User: What chemical problem does this site pose for a binder?

Advisor: The target, an MPN domain-containing protein from Gammaproteobacteria, presents hydrophobic strands beside loops and a helix bearing charged and polar groups. A binder has to cover the greasy surface while offering partners to the polar groups it takes away from water. The structures and binding changes discussed here are all computed predictions, not measurements.

User: The target sequence is MIKLNTKWNPALLDTQHKLISLEKLFMGSISSVMVYPAVVARNALILNASAVIYFHNHPSGSPNPSHADRVITKRLVSALDIFEIRSLDHLIIAKGIVTSFAEQGLI

The starting binder is a nanobody: EVQLVESGGGLVQAGGSLGLSCSASGLTLGFIGMGWYRQAPGKQREFVARIYRSRSTDYADTVKGRFTISRDNAKNTVYLQMNSLKPEDTAVYYCSSLSLSLEEYWGQGTLVTVSS

Predicted starting complex, target first:
Amino acid sequence: MIKLNTKWNPALLDTQHKLISLEKLFMGSISSVMVYPAVVARNALILNASAVIYFHNHPSGSPNPSHADRVITKRLVSALDIFEIRSLDHLIIAKGIVTSFAEQGLI
Amino acid sequence: EVQLVESGGGLVQAGGSLGLSCSASGLTLGFIGMGWYRQAPGKQREFVARIYRSRSTDYADTVKGRFTISRDNAKNTVYLQMNSLKPEDTAVYYCSSLSLSLEEYWGQGTLVTVSS
């Protein structure tokens, strides 16, 4: 019922591009969340994912990617690339608006 | 009431080309990706191609270099251009959509027959 916390959820896809799972890995305060690339990579490897889509919300309602969002996204892409797991996009959900990193050239 | 409607199927000779299209309606929530799967008689449905919201594309190894997926944002339509068709490409081709709520939607399918 409380929907104000920041959540970072990778969606894992298999080689048939079917959803394996939406991993509820990171939840933080209204203003911050700690995202660990190693945890994302480990879960993707355990579940034999071939691709990942990152989701997170902005409780503030701003649809714009922050600098911190861009930094962690680059780290996640790099970490998963080592294992040949594709990062397809990063989607920010704010007030019913979806912002795509890929459409803005940020991934 | 999301509806996916395929068109463009038919009979074509080996080595020929065929274009499929898929029109989506009722996608008020938007989608993450749209694509194509196929099912030959007696076989499991298999991935063919997908195009994501990012315009990133992916293809099954068996169709790489021969098939091209594209989309028209203005019409919520996805296209599959199939070239250098082989009898092994004979199947019912299904359009699919992965929504923002992570639900998959399927069309009714369109038959593609490749004769030798």

With residues numbered sequentially along each chain, how does a design with Ile32Leu/Ser56Arg/Asp58Asn fare?

Advisor: Predicted binding is reduced. In the starting binder, Ile32 rests on target Phe55, Ser56 hydrogen-bonds to target Arg86, and Asp58 forms a salt bridge with that arginine and a hydrogen bond to target His17. The variant has no reliable pose, but removing a negative charge and adding a positive one near Arg86 is plausibly unfavorable.

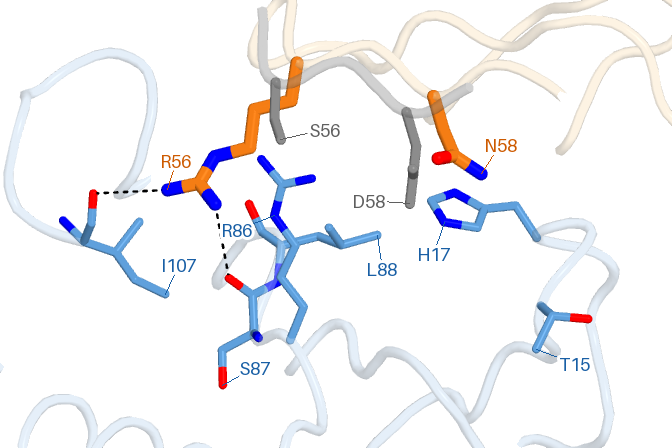
Ser56Arg and Asp58Asn near target His17 and Arg86, with old side chains gray, new ones orange and target residues blue. Throughout, dashed lines are the polar contacts of just the one model drawn; the text follows the consensus of the predictions, so the two can differ.

User: What about Arg53Glu in CDR2?

Advisor: It is expected to reduce affinity sharply. Binder Arg53 forms a salt bridge with Glu103 on a target helix. The new complex cannot be placed with confidence, but glutamate would turn that attraction into repulsion.

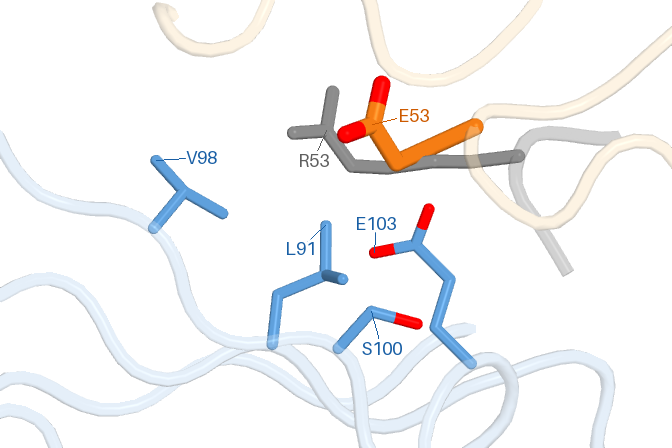
Arg53Glu with target Ser100 and Glu103.

User: And Arg50Leu/Ser54Arg/Asp58Gly?

Advisor: Predicted binding is greatly reduced. Binder Arg50 hydrogen-bonds to the backbone of target His17, Asp58 engages target His17 and Arg86, and Ser54 only grazes the target. No dependable pose emerges. Leucine and glycine cannot make those polar bonds, though no single replacement can be blamed.

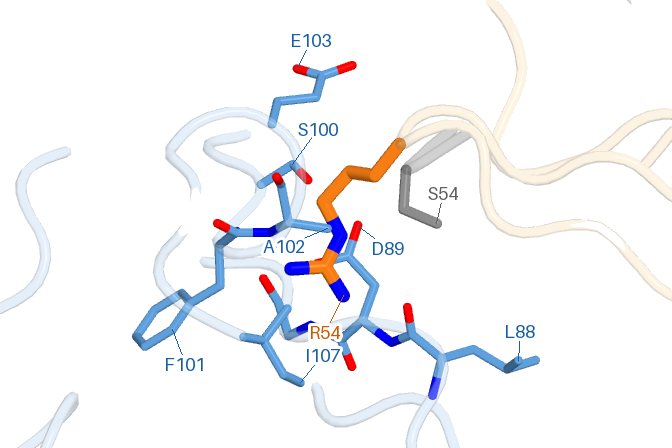
Ser54Arg near target Leu88, Asp89 and Ala102, with the variant laid onto the earlier design's pose.

User: What does Tyr52Arg do?

Advisor: A large loss of affinity is predicted. Tyr52 in CDR2 lies against target Leu13, His17 and Leu88 and hydrogen-bonds to the histidine. Arginine's placement is uncertain, but a flexible, charged chain probably substitutes poorly for a ring among leucines.

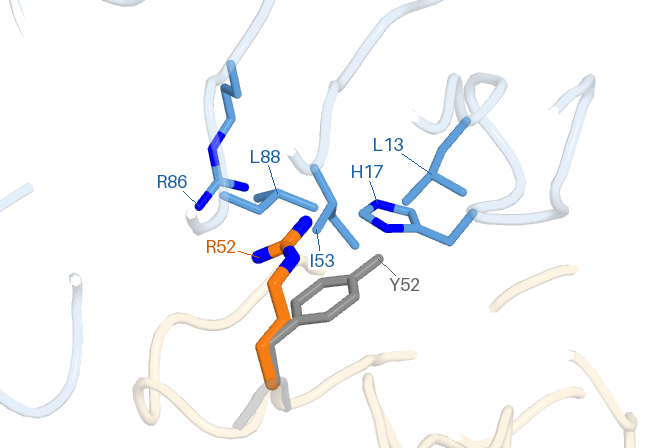
Tyr52Arg near target Leu13, His17 and Leu88, with the variant laid onto the earlier design's pose.

User: How about Arg50Lys/Arg53Phe/Leu100His?

Advisor: Predicted binding falls steeply, and the pose is unresolved. Lysine keeps binder Arg50's charge but has a different reach, phenylalanine cannot form a salt bridge with target Glu103, and histidine puts a polar ring where CDR3's Leu100 touches target Val98. Any of these could contribute.

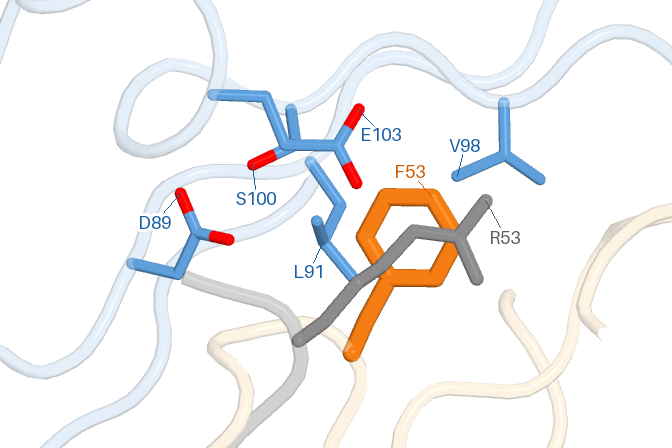
Arg53Phe with target Val98, Ser100 and Glu103.

User: And Arg50Ser alone?

Advisor: This is expected to reduce affinity greatly. Binder Arg50 both leans on target His17 and bonds to its backbone. There is no trustworthy new pose, but serine is probably too short for either role.

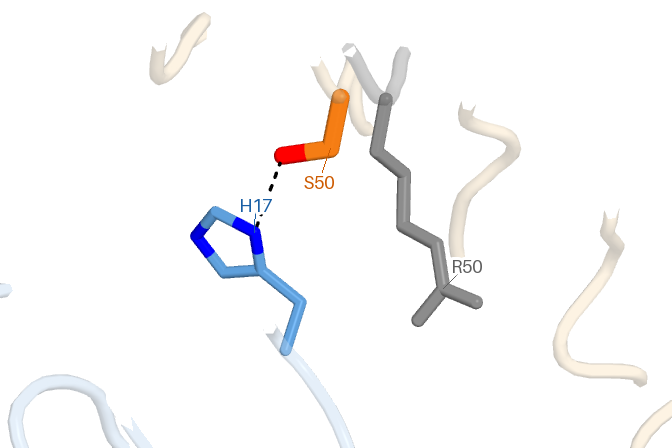
Arg50Ser with target His17.

User: What happens with Leu100Val?

Advisor: Predicted binding is improved, and this design becomes the running best. Binder Leu100 touches target Val98, whereas valine touches both Ile93 and Val98, so the compact, branched side chain may fit this hydrophobic patch better. Elsewhere, binder Glu104 gains a hydrogen bond to the backbone of target Leu19, while binder Ser56 and Asp58 lose theirs to target Arg86 and His17, respectively.

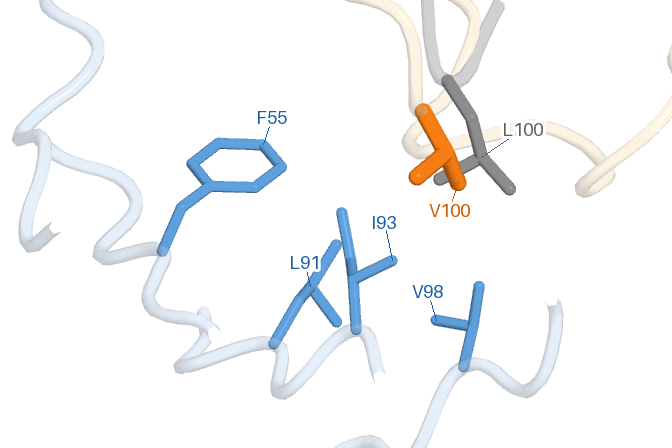
Leu100Val with target Ile93 and Val98.

User: What does adding Leu29Ser/Ser54Gly/Tyr59Trp do?

Advisor: The combination is expected to enhance affinity, so it joins Val100 in the running best. Serine gives up the contacts of CDR1's Leu29 with target Gly96 and Val98. Glycine only brushes target Ala102, where Ser54 rests, and neither ring at binder position 59 has a lasting target contact.

These local changes do not explain the gain. Binder Tyr52 gains packing on target His17 and Asp58 regains its hydrogen bond there, while Glu104 loses its bond to target Leu19. CDR2 may be settling better, but the credit belongs to the set.

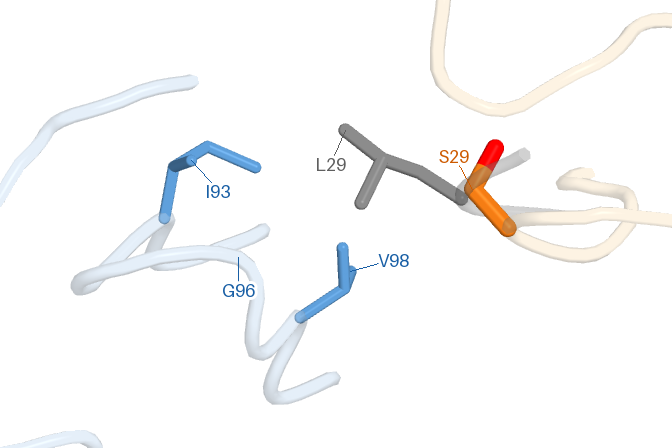
Leu29Ser with target Ile93, Gly96 and Val98.

User: And Ser56Thr/Ser99Asp/Val100Ala on top of that?

Advisor: Predicted binding is essentially unchanged, so the running best stays. Threonine loses binder Ser56's hydrogen bond to target Arg86, position 99 has no steady contact either way, and alanine still reaches target Val98. Binder Arg53 gains contact with target Ser100 while binder Glu104 loses packing on target Lys18, so small effects may cancel.

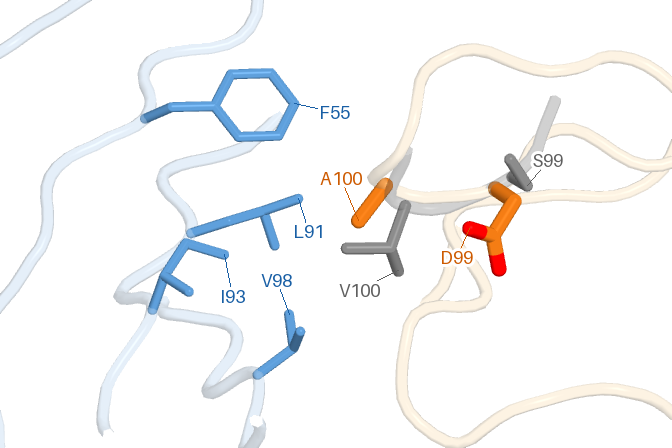
Val100Ala and Ser99Asp near target Ile93 and Val98.

User: How does Arg53Gln/Gly54Pro/Asp58Trp compare?

Advisor: Predicted binding is much reduced. Glutamine still touches target Glu103, proline meets target Ala102, and tryptophan spreads over target His17, Arg86 and Leu88. However, the salt bridges from binder Arg53 and Asp58 disappear, as does one from binder Glu104 to target Lys18. The added packing apparently cannot repay the lost charge pairs.

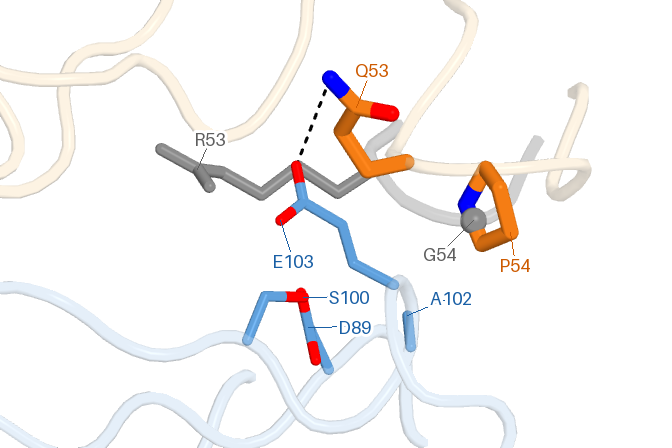
Arg53Gln and Gly54Pro with target Ala102 and Glu103.

User: What about Ile32Val?

Advisor: Expected affinity is about the same, and the replacement is not kept. In the running best, Ile32 of CDR1 sits against target Ile53, Phe55 and Leu91. Valine, one carbon smaller, only skims them, which suggests that tight packing here is not essential.

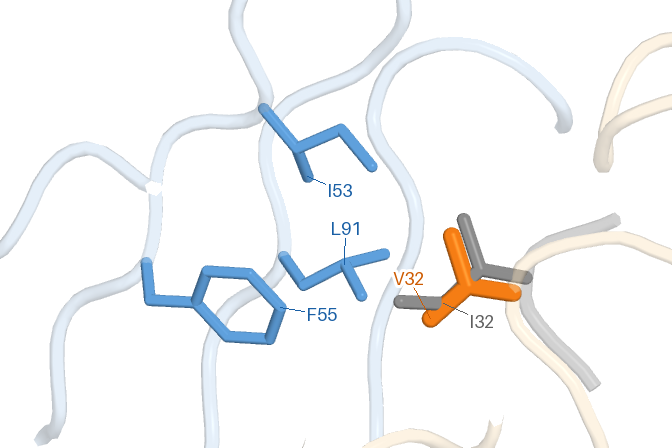
Ile32Val with target Ile53, Phe55 and Leu91.

User: And Arg50His?

Advisor: It is expected to reduce affinity. Histidine lies against target His17 but lacks arginine's hydrogen bond to that residue's backbone. Binder Phe47 also loses its backbone bond to target Gln16. Binder Tyr52 gains contacts with target Leu13 and Ile53, seemingly too little to compensate.

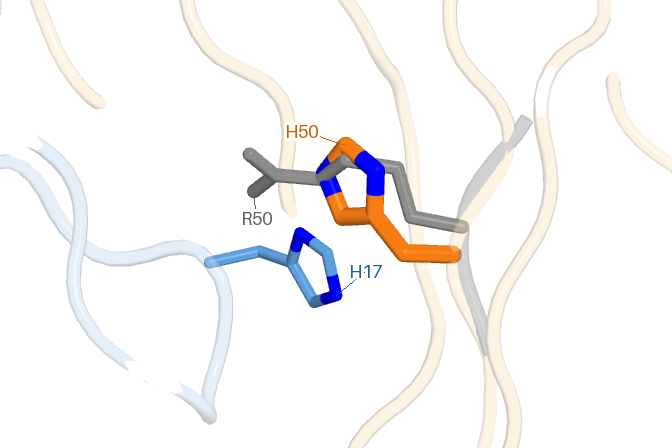
Arg50His with target His17.

User: How does Arg50Gly fare?

Advisor: Predicted binding drops greatly. Glycine makes no lasting target contact, so the bond to the backbone of target His17 goes with nothing in its place. Histidine's smaller penalty may reflect the packing it still provides.

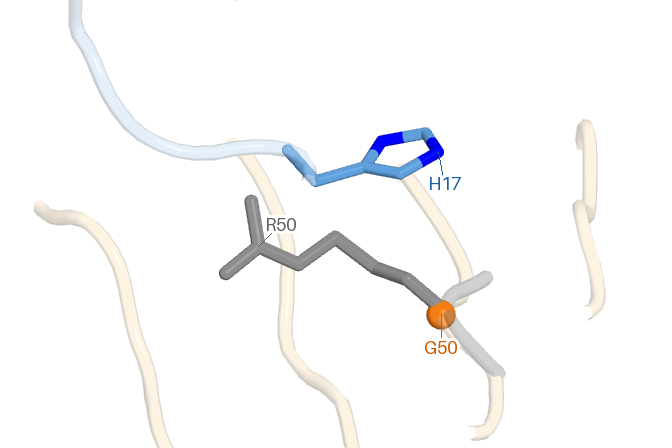
Arg50Gly with target His17.

User: What about Arg53Gly/Ser56Asn/Glu104Tyr?

Advisor: Together they are expected to reduce affinity markedly. Asparagine keeps Ser56's hydrogen bond to target Arg86 and adds one to the backbone of target Leu88. Tyrosine, in CDR3, bonds to the backbone of target His17 and Leu19. Yet the salt bridges from binder Arg53 to target Glu103 and from binder Glu104 to target Lys18 are gone, which may outweigh those additions.

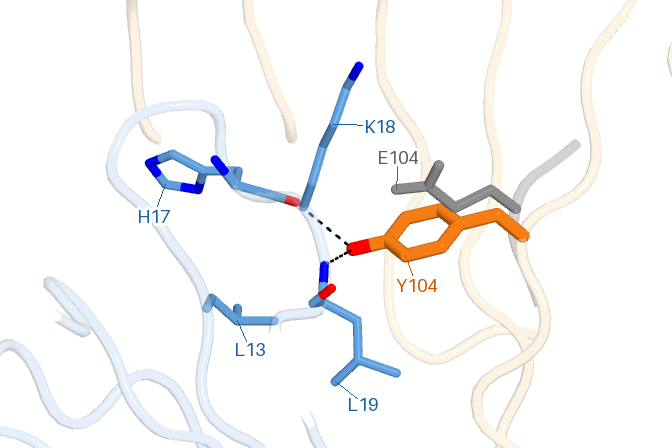
Glu104Tyr with target His17, Lys18 and Leu19.

User: And Ile32Val/Tyr52His/Val100Phe?

Advisor: Predicted binding is far weaker, with no convincing pose. Ile32Val is neutral alone, so suspicion falls on the others. Histidine may not reproduce binder Tyr52's contacts with target His17 and Leu88, and phenylalanine may crowd target Val98.

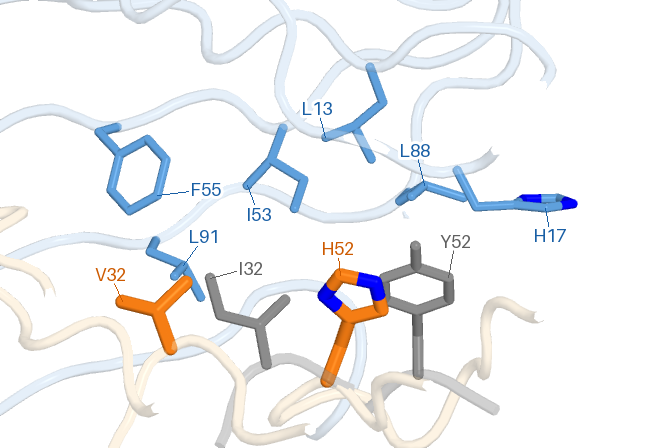
Ile32Val and Tyr52His with target His17, Ile53, Phe55 and Leu88.

User: What does Leu102His do?

Advisor: Predicted binding is reduced. Leu102 in CDR3 nestles among target Ala11, Leu19, Leu22 and Phe55, while histidine touches only Leu19 and Ser21. A polar ring seems ill suited to this hydrophobic cluster. Despite some new contacts elsewhere, binder framework residues Tyr37 and Phe47 also lose their hydrogen bonds to target Gln16.

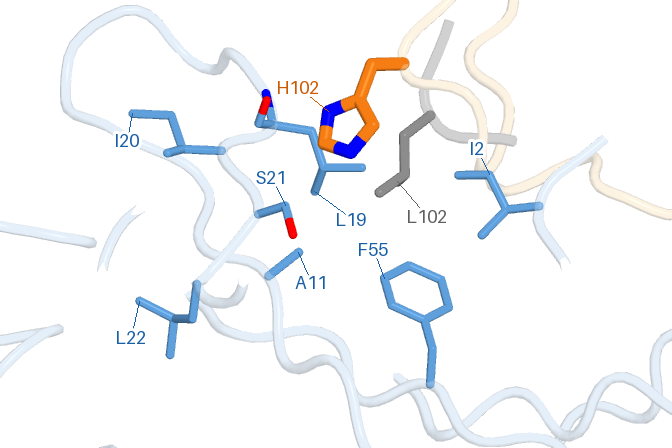
Leu102His with target Ala11, Leu19, Ser21, Leu22 and Phe55.

User: How about Tyr52Leu?

Advisor: This is expected to reduce affinity substantially. The pose is uncertain, but leucine keeps only the hydrophobic character of binder Tyr52 and cannot hydrogen-bond to target His17. As with arginine, the loss suggests that the ring, its hydroxyl or both matter.

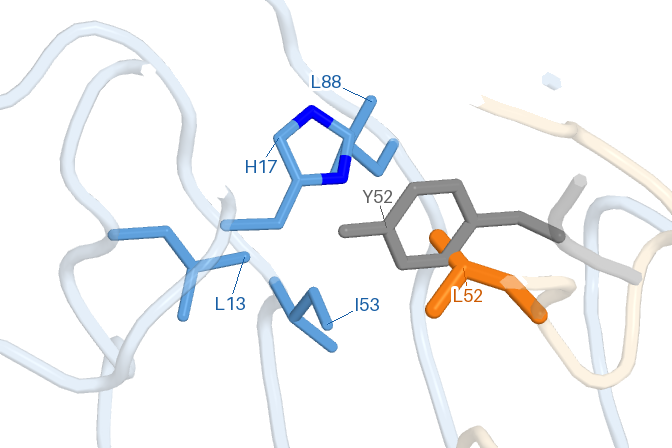
Tyr52Leu with target Leu13, His17 and Leu88.

User: And Arg50Leu/Tyr52His/Thr57Trp?

Advisor: Predicted binding is greatly reduced. Leucine touches target His17 without Arg50's hydrogen bond, and the new histidine keeps Tyr52's contact with target Leu88 but loses His17. Tryptophan hardly meets target Arg86, to which binder Thr57 makes a backbone hydrogen bond. The lost bonds probably add up.

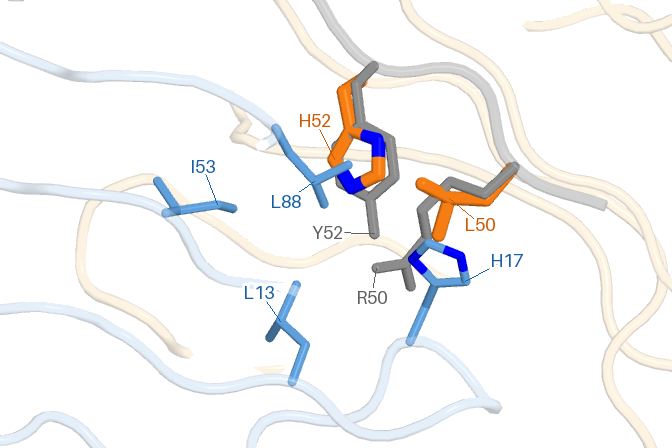
Tyr52His and Arg50Leu with target His17 and Leu88.

User: What about Arg53Gln by itself?

Advisor: It is expected to reduce affinity. Glutamine preserves the packing against target Glu103 but not the salt bridge, which points to the charge itself as useful. That also fits the larger predicted loss with glutamate, where the charge is reversed.

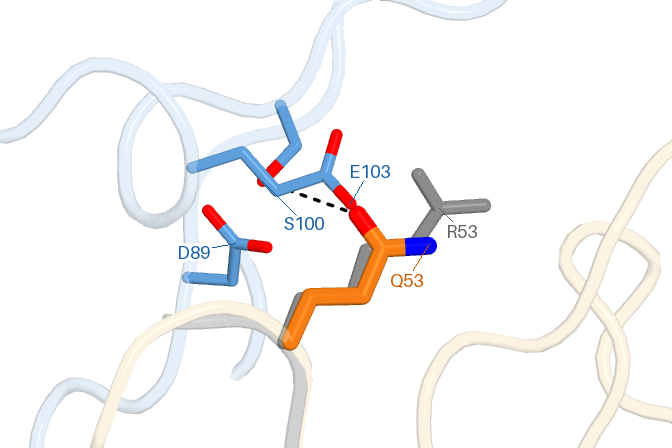
Arg53Gln with target Ser100 and Glu103.

User: Which design is best overall?

Advisor: The one carrying Leu29Ser/Ser54Gly/Tyr59Trp/Leu100Val. Its predicted binding is much improved over the start, with moderate confidence in the modelled interface.

Its sequence is EVQLVESGGGLVQAGGSLGLSCSASGLTSGFIGMGWYRQAPGKQREFVARIYRGRSTDWADTVKGRFTISRDNAKNTVYLQMNSLKPEDTAVYYCSSLSVSLEEYWGQGTLVTVSS

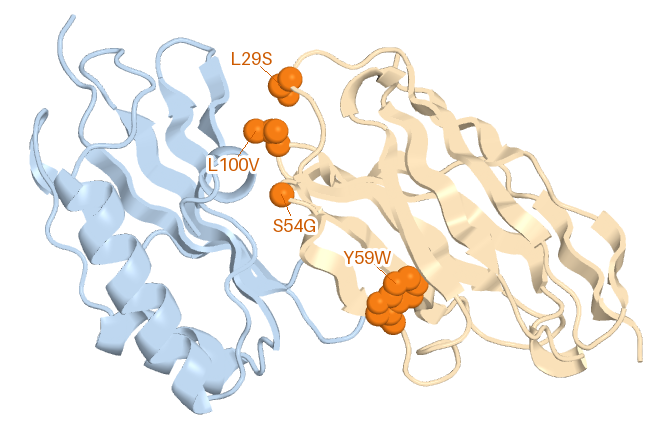
The whole final complex, with the target pale blue, the binder pale orange and side chains that differ from the start as orange spheres.

User: So what does this target want from a binder?

Advisor: The predictions favor a polar network around target His17, with arginine at binder position 50 reaching its backbone and tyrosine at 52 supplying a ring and a hydrogen bond. Binder framework residues Tyr37 and Phe47 hold neighboring target Gln16, though neither is varied here.

They also favor complementary charges: binder Arg53 opposite target Glu103, Asp58 opposite target Arg86, and Glu104 opposite target Lys18. The evidence is firmest for Arg53, since the other two change only in combinations.

On the hydrophobic strands, they favor leucine at binder position 102, valine over leucine at 100, and either isoleucine or valine at 32. Binder Ser29, Gly54 and Trp59 are supported only as a group. The changes to avoid are shortening Arg50, giving up Tyr52, neutralizing or reversing Arg53, putting a polar ring at 102, and trading salt bridges for extra packing or neutral hydrogen bonds.